Side-chain substitutions in a minibinder against ribosomal protein uS8

The starting design was a helical minibinder of 67 residues, set against strands and loops of the small ribosomal subunit protein uS8 from the Parcubacteria group. All structures and binding effects described here were inferred by computation, and none was measured.

Target sequence: MVTTDPIADMLVRIRNAGSAGKPVAYVPYSDLKLRIAHALKNEGFIASVERKTLKGKTTERMIAIGVQYDAPLQTGGPRKPRIRGAERVSRPSRRLYAGTKDIRPVHEGHGIMLLSTPKGIMTGDAARKEHVGGEIICRIW

Starting binder sequence: DEEITTKDELVEFLMDYVGIRYGLDPDEKTARRIVSRYESDSEWEEILEEIVEEAKKEEEERRKLNQ

This is the structural model for those sequences.
């Protein structure tokens, strides 16, 4: 069942899986989610992105998102998820846009902003280099 | 699309699937036990039905204890 904000739901599921120490989070498939997940993987925030289905069930497609962890602070201690925080910025009820001049560092430069631009989904850094603005999808740190 | 082929993958998939599609909160140890009893060629629908039924029983038992 699609919620009012499927992208916010995906981000919450990734964070919850990380907090629970799980290796993977499954979310319902969509092209937009797949593109966002690939961007997160390319930036090192998740470990893998795979399209998955059950044998013989082509209508139950999911995205398997491999959770990325940092080395534990202490030997033998709990691993910390690579994603420390995520903020959904533009929502279906209120869309928010940024021009290239409005693109700012996230979390003192340790995070990323993802934008939906005419040239595709890209980081704020990439959008600035391409001289395009777009809809602010989320901030991840 | 790649098909899920391992029991570990199936457990994680079905845990999320049951939460998403049924609004239930299955117990992971129970789900692993159920999956472990099936052969590699078993129909996933049978596995899913058993997990859903066990999750319903657990939820019903919780309601009885809270009343």

The binder's N-terminal loop ran alongside target Arg51 to Thr53, joined to that stretch by backbone hydrogen bonds. From its first helix, Glu9 paired with target Lys52, Phe13 lay against target Tyr26, Leu54 and Met62, and Arg21 paired with target Glu60. Trp44, in the third helix, rested on a target loop. Each candidate was made from the best design so far, called the incumbent, and compared with it.

Aspartate in place of Trp44 yielded a binder predicted to be about equivalent to the starting design. The indole had lain against target Leu54 and Lys57. Aspartate kept the former and met target Lys55, hydrogen bonding to its backbone, while binder Leu14 reached target Leu54 and binder Glu12 left target Val24. The new contacts may have offset the missing ring, and tryptophan was retained.

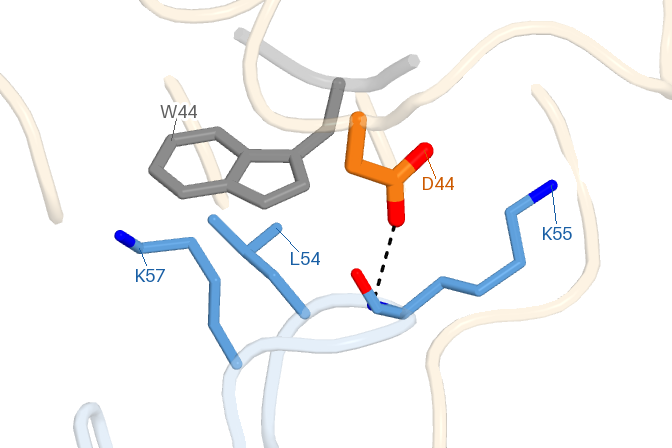
Aspartate (orange, new) in place of Trp44 (gray, old), with target Leu54, Lys55 and Lys57 in blue. Each close-up shows one of several predicted models, with close polar atoms joined by dashes; only those that persist from model to model count as bonds in the text.

Against the incumbent, the candidate with isoleucine in place of Glu9 lost heavily on predicted affinity. Glutamate had formed a salt bridge with target Lys52, despite lying near the like charge of target Glu50. The candidate could not be placed reliably on the target, so the loss of that bridge was only a likely explanation.

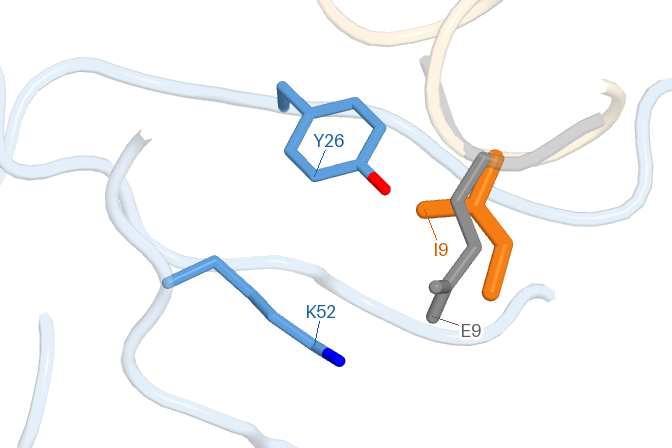
Isoleucine in place of Glu9, laid onto the earlier design's pose beside target Tyr26 and Lys52.

Next to the incumbent, the candidate with tryptophan in place of Ile20 was predicted to bind about equally well. This first-helix position kept its contact with target Pro28 and exchanged target Arg13 for Met62, while binder Glu12 gained a salt bridge to target Lys22. The larger side chain apparently traded one contact for another, and it was not adopted.

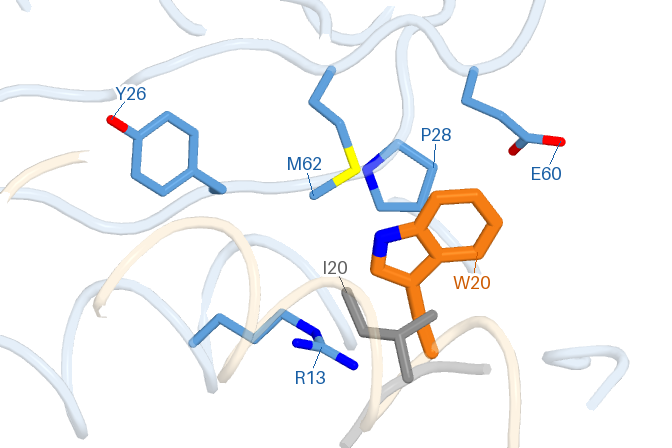
Tryptophan in place of Ile20, with target Arg13, Tyr26, Pro28, Glu60 and Met62.

The mutant with leucine in place of Asp41 was expected to bind more avidly than the incumbent, and it took over that role. Neither side chain at this loop position made steady contact with the target, so the contacts did not explain the gain. An effect on the binder's own loop conformation or charge was possible.

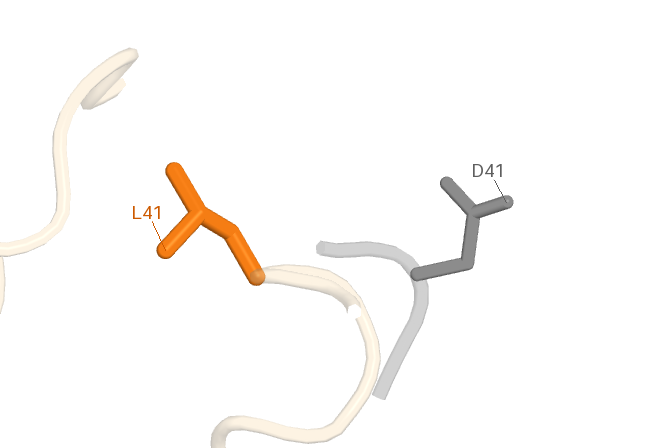
Leucine in place of Asp41, with the old binder laid onto the new pose and no target residue close enough to draw.

The candidate with valine in place of Glu2 showed reduced binding in the prediction and was set aside. The backbone hydrogen bonds from this N-terminal position to target Arg51 and Thr53 survived, but the salt bridge to target Lys52 became simple packing. That charge pair was probably worth more than relief from the repulsion of target Glu50.

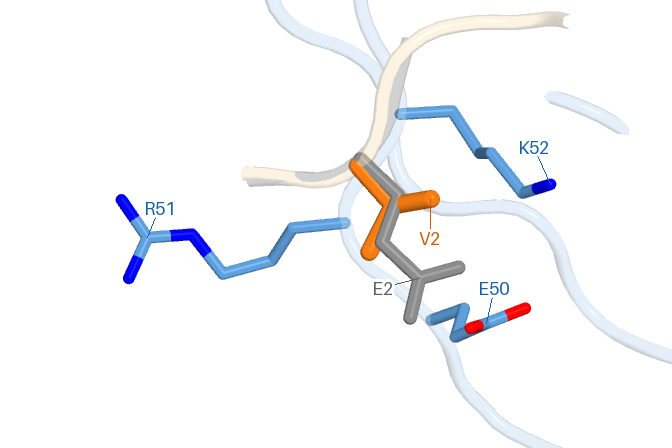
Valine in place of Glu2, with target Glu50, Arg51 and Lys52.

Introduced together, glutamine in place of Glu3, leucine in place of Ile4 and glutamate in place of Ile20 produced a large loss in predicted binding. Previously, Glu3 had touched target Lys55, Ile4 had lain against target Tyr26 and Lys52, and Ile20 against target Arg13 and Pro28. No trustworthy arrangement emerged for the candidate. A charge at a nonpolar packing site may have been costly, but no single substitution could be blamed.

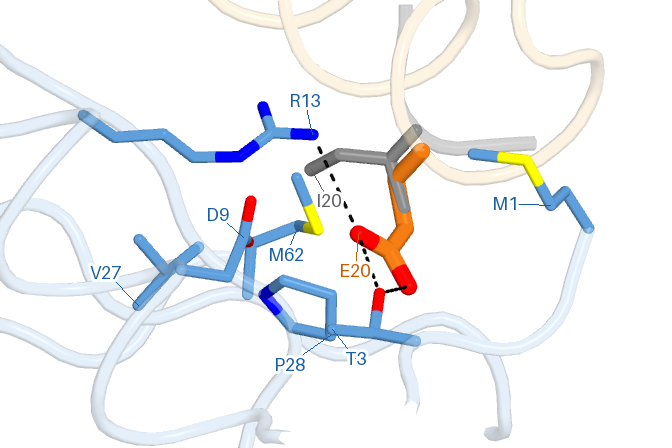
Glutamate in place of Ile20, with nearby target residues including Arg13, Pro28 and Met62.

Phenylalanine in place of Trp44 yielded a binder predicted to be looser. In this incumbent, tryptophan touched target Leu54 and Lys57 and hydrogen bonded to the backbone of target Lys55, whereas phenylalanine kept only the leucine contact. Binder Glu45 gained a salt bridge to target Lys57, and binder Ile4 shifted from target Tyr26 to Leu54. Since the tolerated aspartate had also bonded to that backbone, hydrogen bonding may have mattered more than size, although aspartate was tried in an earlier background.

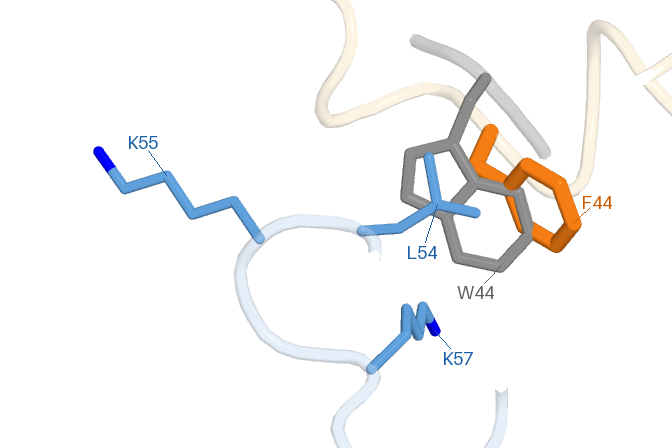
Phenylalanine in place of Trp44, with target Leu54, Lys55 and Lys57.

Against the incumbent, the candidate with lysine in place of Arg21 roughly tied on computed affinity. Both side chains reached from the first helix to form a salt bridge with target Glu60, which suggested that either positive group could serve. Arginine stayed.

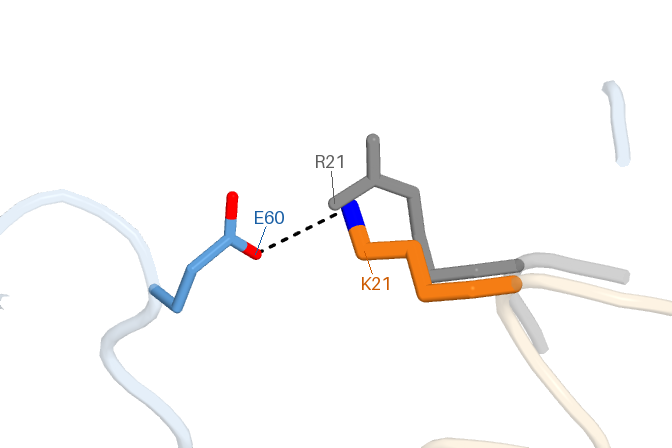
Lysine in place of Arg21, with target Glu60.

Next to the incumbent, a candidate with aspartate in place of Glu2, isoleucine in place of Asp16 and tyrosine in place of Arg21 was predicted to bind far worse. The original residues had formed salt bridges with target Lys52, Arg13 and Glu60, respectively, and Asp16, in the first helix, had also hydrogen bonded to the backbone of target Tyr26. The candidate's position was too uncertain to assign contacts. Shortening one charged side chain and removing the other charges plausibly disrupted these pairings, though the separate effects were unknown.

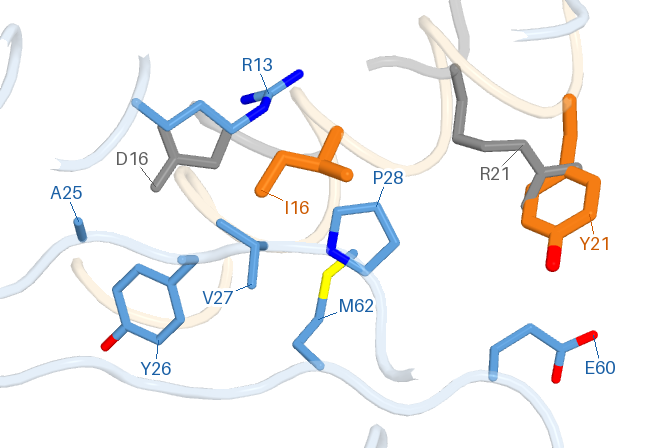
Isoleucine in place of Asp16 and tyrosine in place of Arg21, with target residues including Arg13, Tyr26 and Glu60.

The mutant with alanine in place of Val18 was expected to bind much as the incumbent did, and it was not carried forward. Neither residue at this first-helix position engaged the target steadily. Binder Ile20 gained a contact with target Met62, without evident benefit.

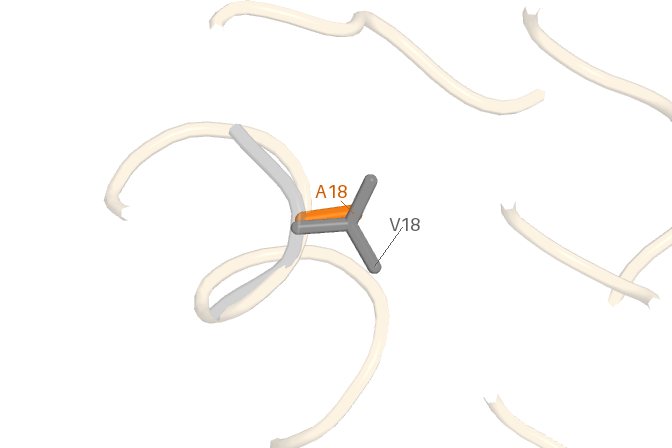
Alanine in place of Val18, with no target residue close enough to draw.

The candidate with methionine in place of Glu9 showed greatly reduced binding in the model. The salt bridge to target Lys52 disappeared, and methionine only grazed that lysine and target Tyr26. A branched and a flexible nonpolar side chain had now fared similarly badly here, pointing to the carboxylate as the important feature.

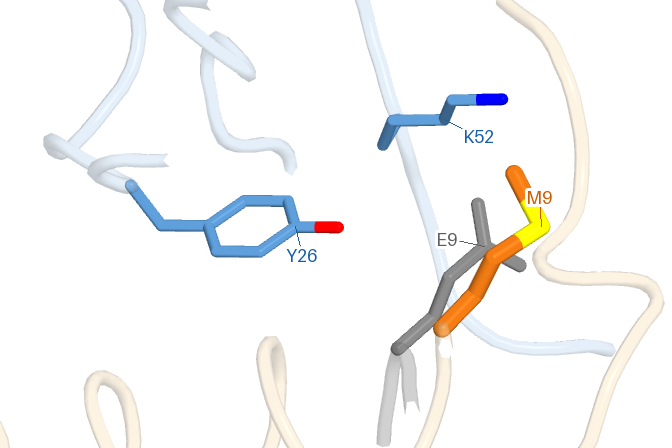
Methionine in place of Glu9, with target Tyr26 and Lys52.

Introduced into the incumbent, leucine in place of Asp1, aspartate in place of Glu12 and asparagine in place of Ser42 produced little net change in predicted binding. Leucine gave up salt bridges to target Arg51 and Arg61 but packed along both, as well as target Lys52 and Thr53. The shorter Asp12 kept target Tyr26 while losing target Val24 and the bridge to Lys22, and Asn42 touched target Lys55 as serine had. Binder Phe13 also reached target Thr53. Gains and losses may have cancelled, and the incumbent stood.

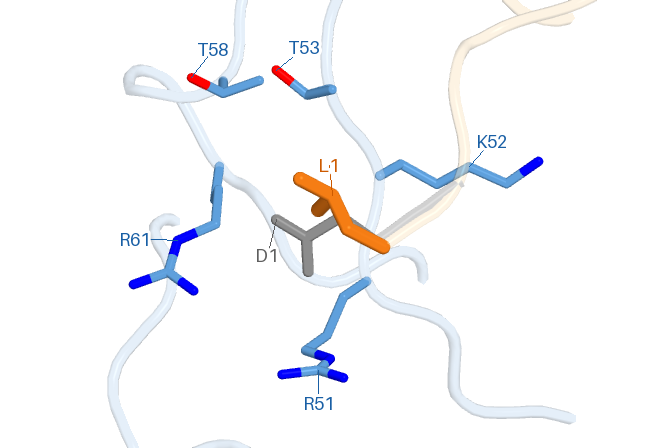
Leucine in place of Asp1, with target Arg51, Lys52, Thr53, Thr58 and Arg61.

Alanine in place of Asp1 yielded a binder computed to be about equivalent to the incumbent. Alanine merely brushed target Arg51, with no salt bridge to it or to target Arg61. Those bridges therefore seemed to contribute little, perhaps because chain ends tend to be mobile and well solvated. Aspartate remained.

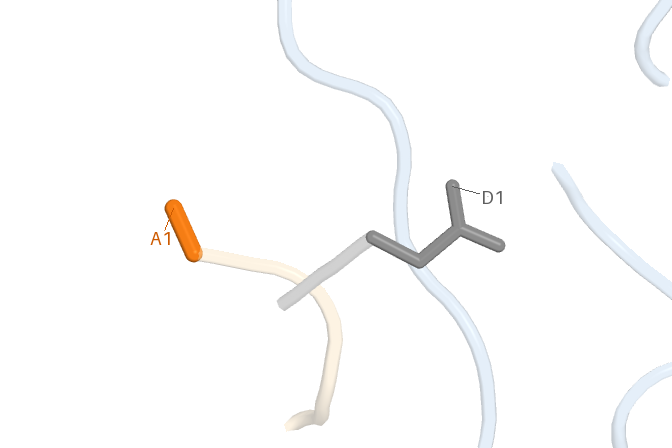
Alanine in place of Asp1, with the old binder laid onto the new pose and no target residue close enough to draw.

Against the incumbent, the candidate with glutamate in place of Ser42 came out about level on predicted affinity and was not kept. This loop position still lay against target Lys55 and now formed a salt bridge with it. The cost of drawing both charges away from water may have absorbed the benefit.

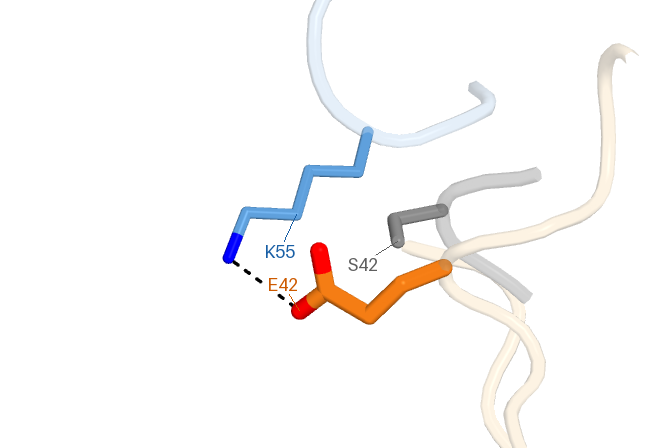
Glutamate in place of Ser42, with target Lys55.

Next to the incumbent, a candidate with asparagine in place of Thr6, leucine in place of Tyr17 and serine in place of Ala55 was predicted to bind better, and all three were carried forward. Position 6, in a loop, and position 55, in the third helix, had no steady target contact before or after. In the first helix, tyrosine had rested on target Glu60, whereas leucine lightly touched target Glu60 and Met62, and nearby binder Phe13 gained target Thr53. The smaller residue may have let the helix settle differently, but its contribution was not isolated.

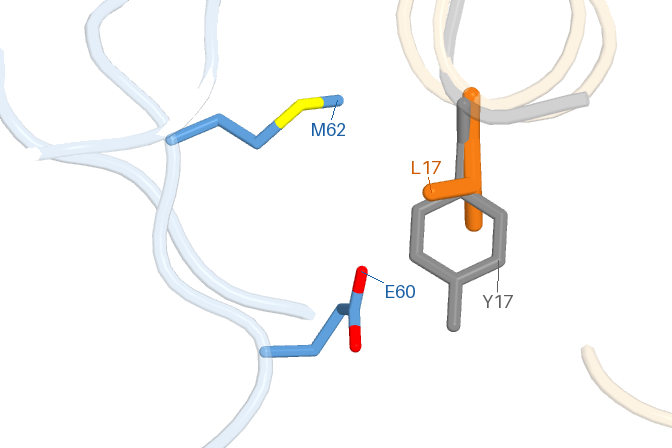
Leucine in place of Tyr17, with target Glu60 and Met62.

The mutant with tyrosine in place of Glu12 was expected to bind more avidly than this new incumbent, and it was adopted. From the first helix, glutamate had formed a salt bridge with target Lys22 and touched target Val24 and Tyr26. Tyrosine lost the bridge but lay against all of these residues and target Pro23 as well. An aromatic ring probably suited this largely nonpolar patch better than a carboxylate did.

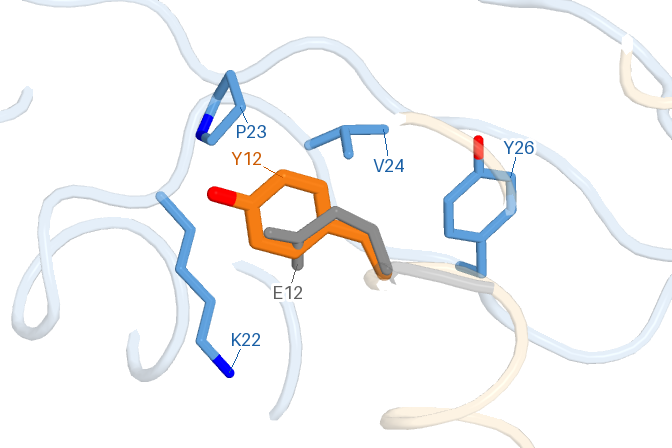
Tyrosine in place of Glu12, with target Lys22, Pro23, Val24 and Tyr26.

That candidate was the best overall, differing from the start by Asn6, Tyr12, Leu17, Leu41 and Ser55. It was predicted to bind far better than the starting design, and its interface was modelled with confidence.

Final binder sequence: DEEITNKDELVYFLMDLVGIRYGLDPDEKTARRIVSRYESLSEWEEILEEIVEESKKEEEERRKLNQ

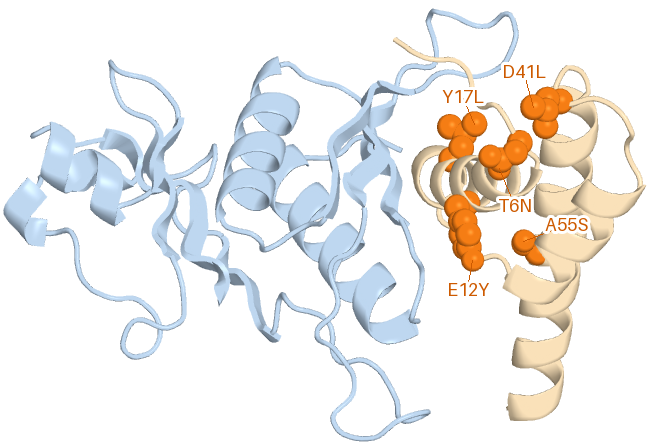
The final complex, with the target pale blue, the binder pale orange and the side chains that differ from the start as orange spheres.

Overall, the predictions favored glutamate at binder positions 2 and especially 9, both facing target Lys52, and tyrosine at position 12 over target Pro23, Val24 and Tyr26. They favored tryptophan over phenylalanine at position 44, and leucine over aspartate at position 41 for reasons the contacts did not reveal. Leu17 was supported only together with Asn6 and Ser55. Position 20 accepted either isoleucine or tryptophan, and position 21 either arginine or lysine. The modelled interface also rested on the N-terminal backbone pairing, the packing of Ile4 and Phe13, and the hydrogen bond of Asp16, although none was tested alone. Salt bridges at positions 1 and 42 made little predicted difference. What the predictions disfavored was a nonpolar replacement for either glutamate facing target Lys52, and combined changes that put a charge at position 20 or removed those at positions 16 and 21.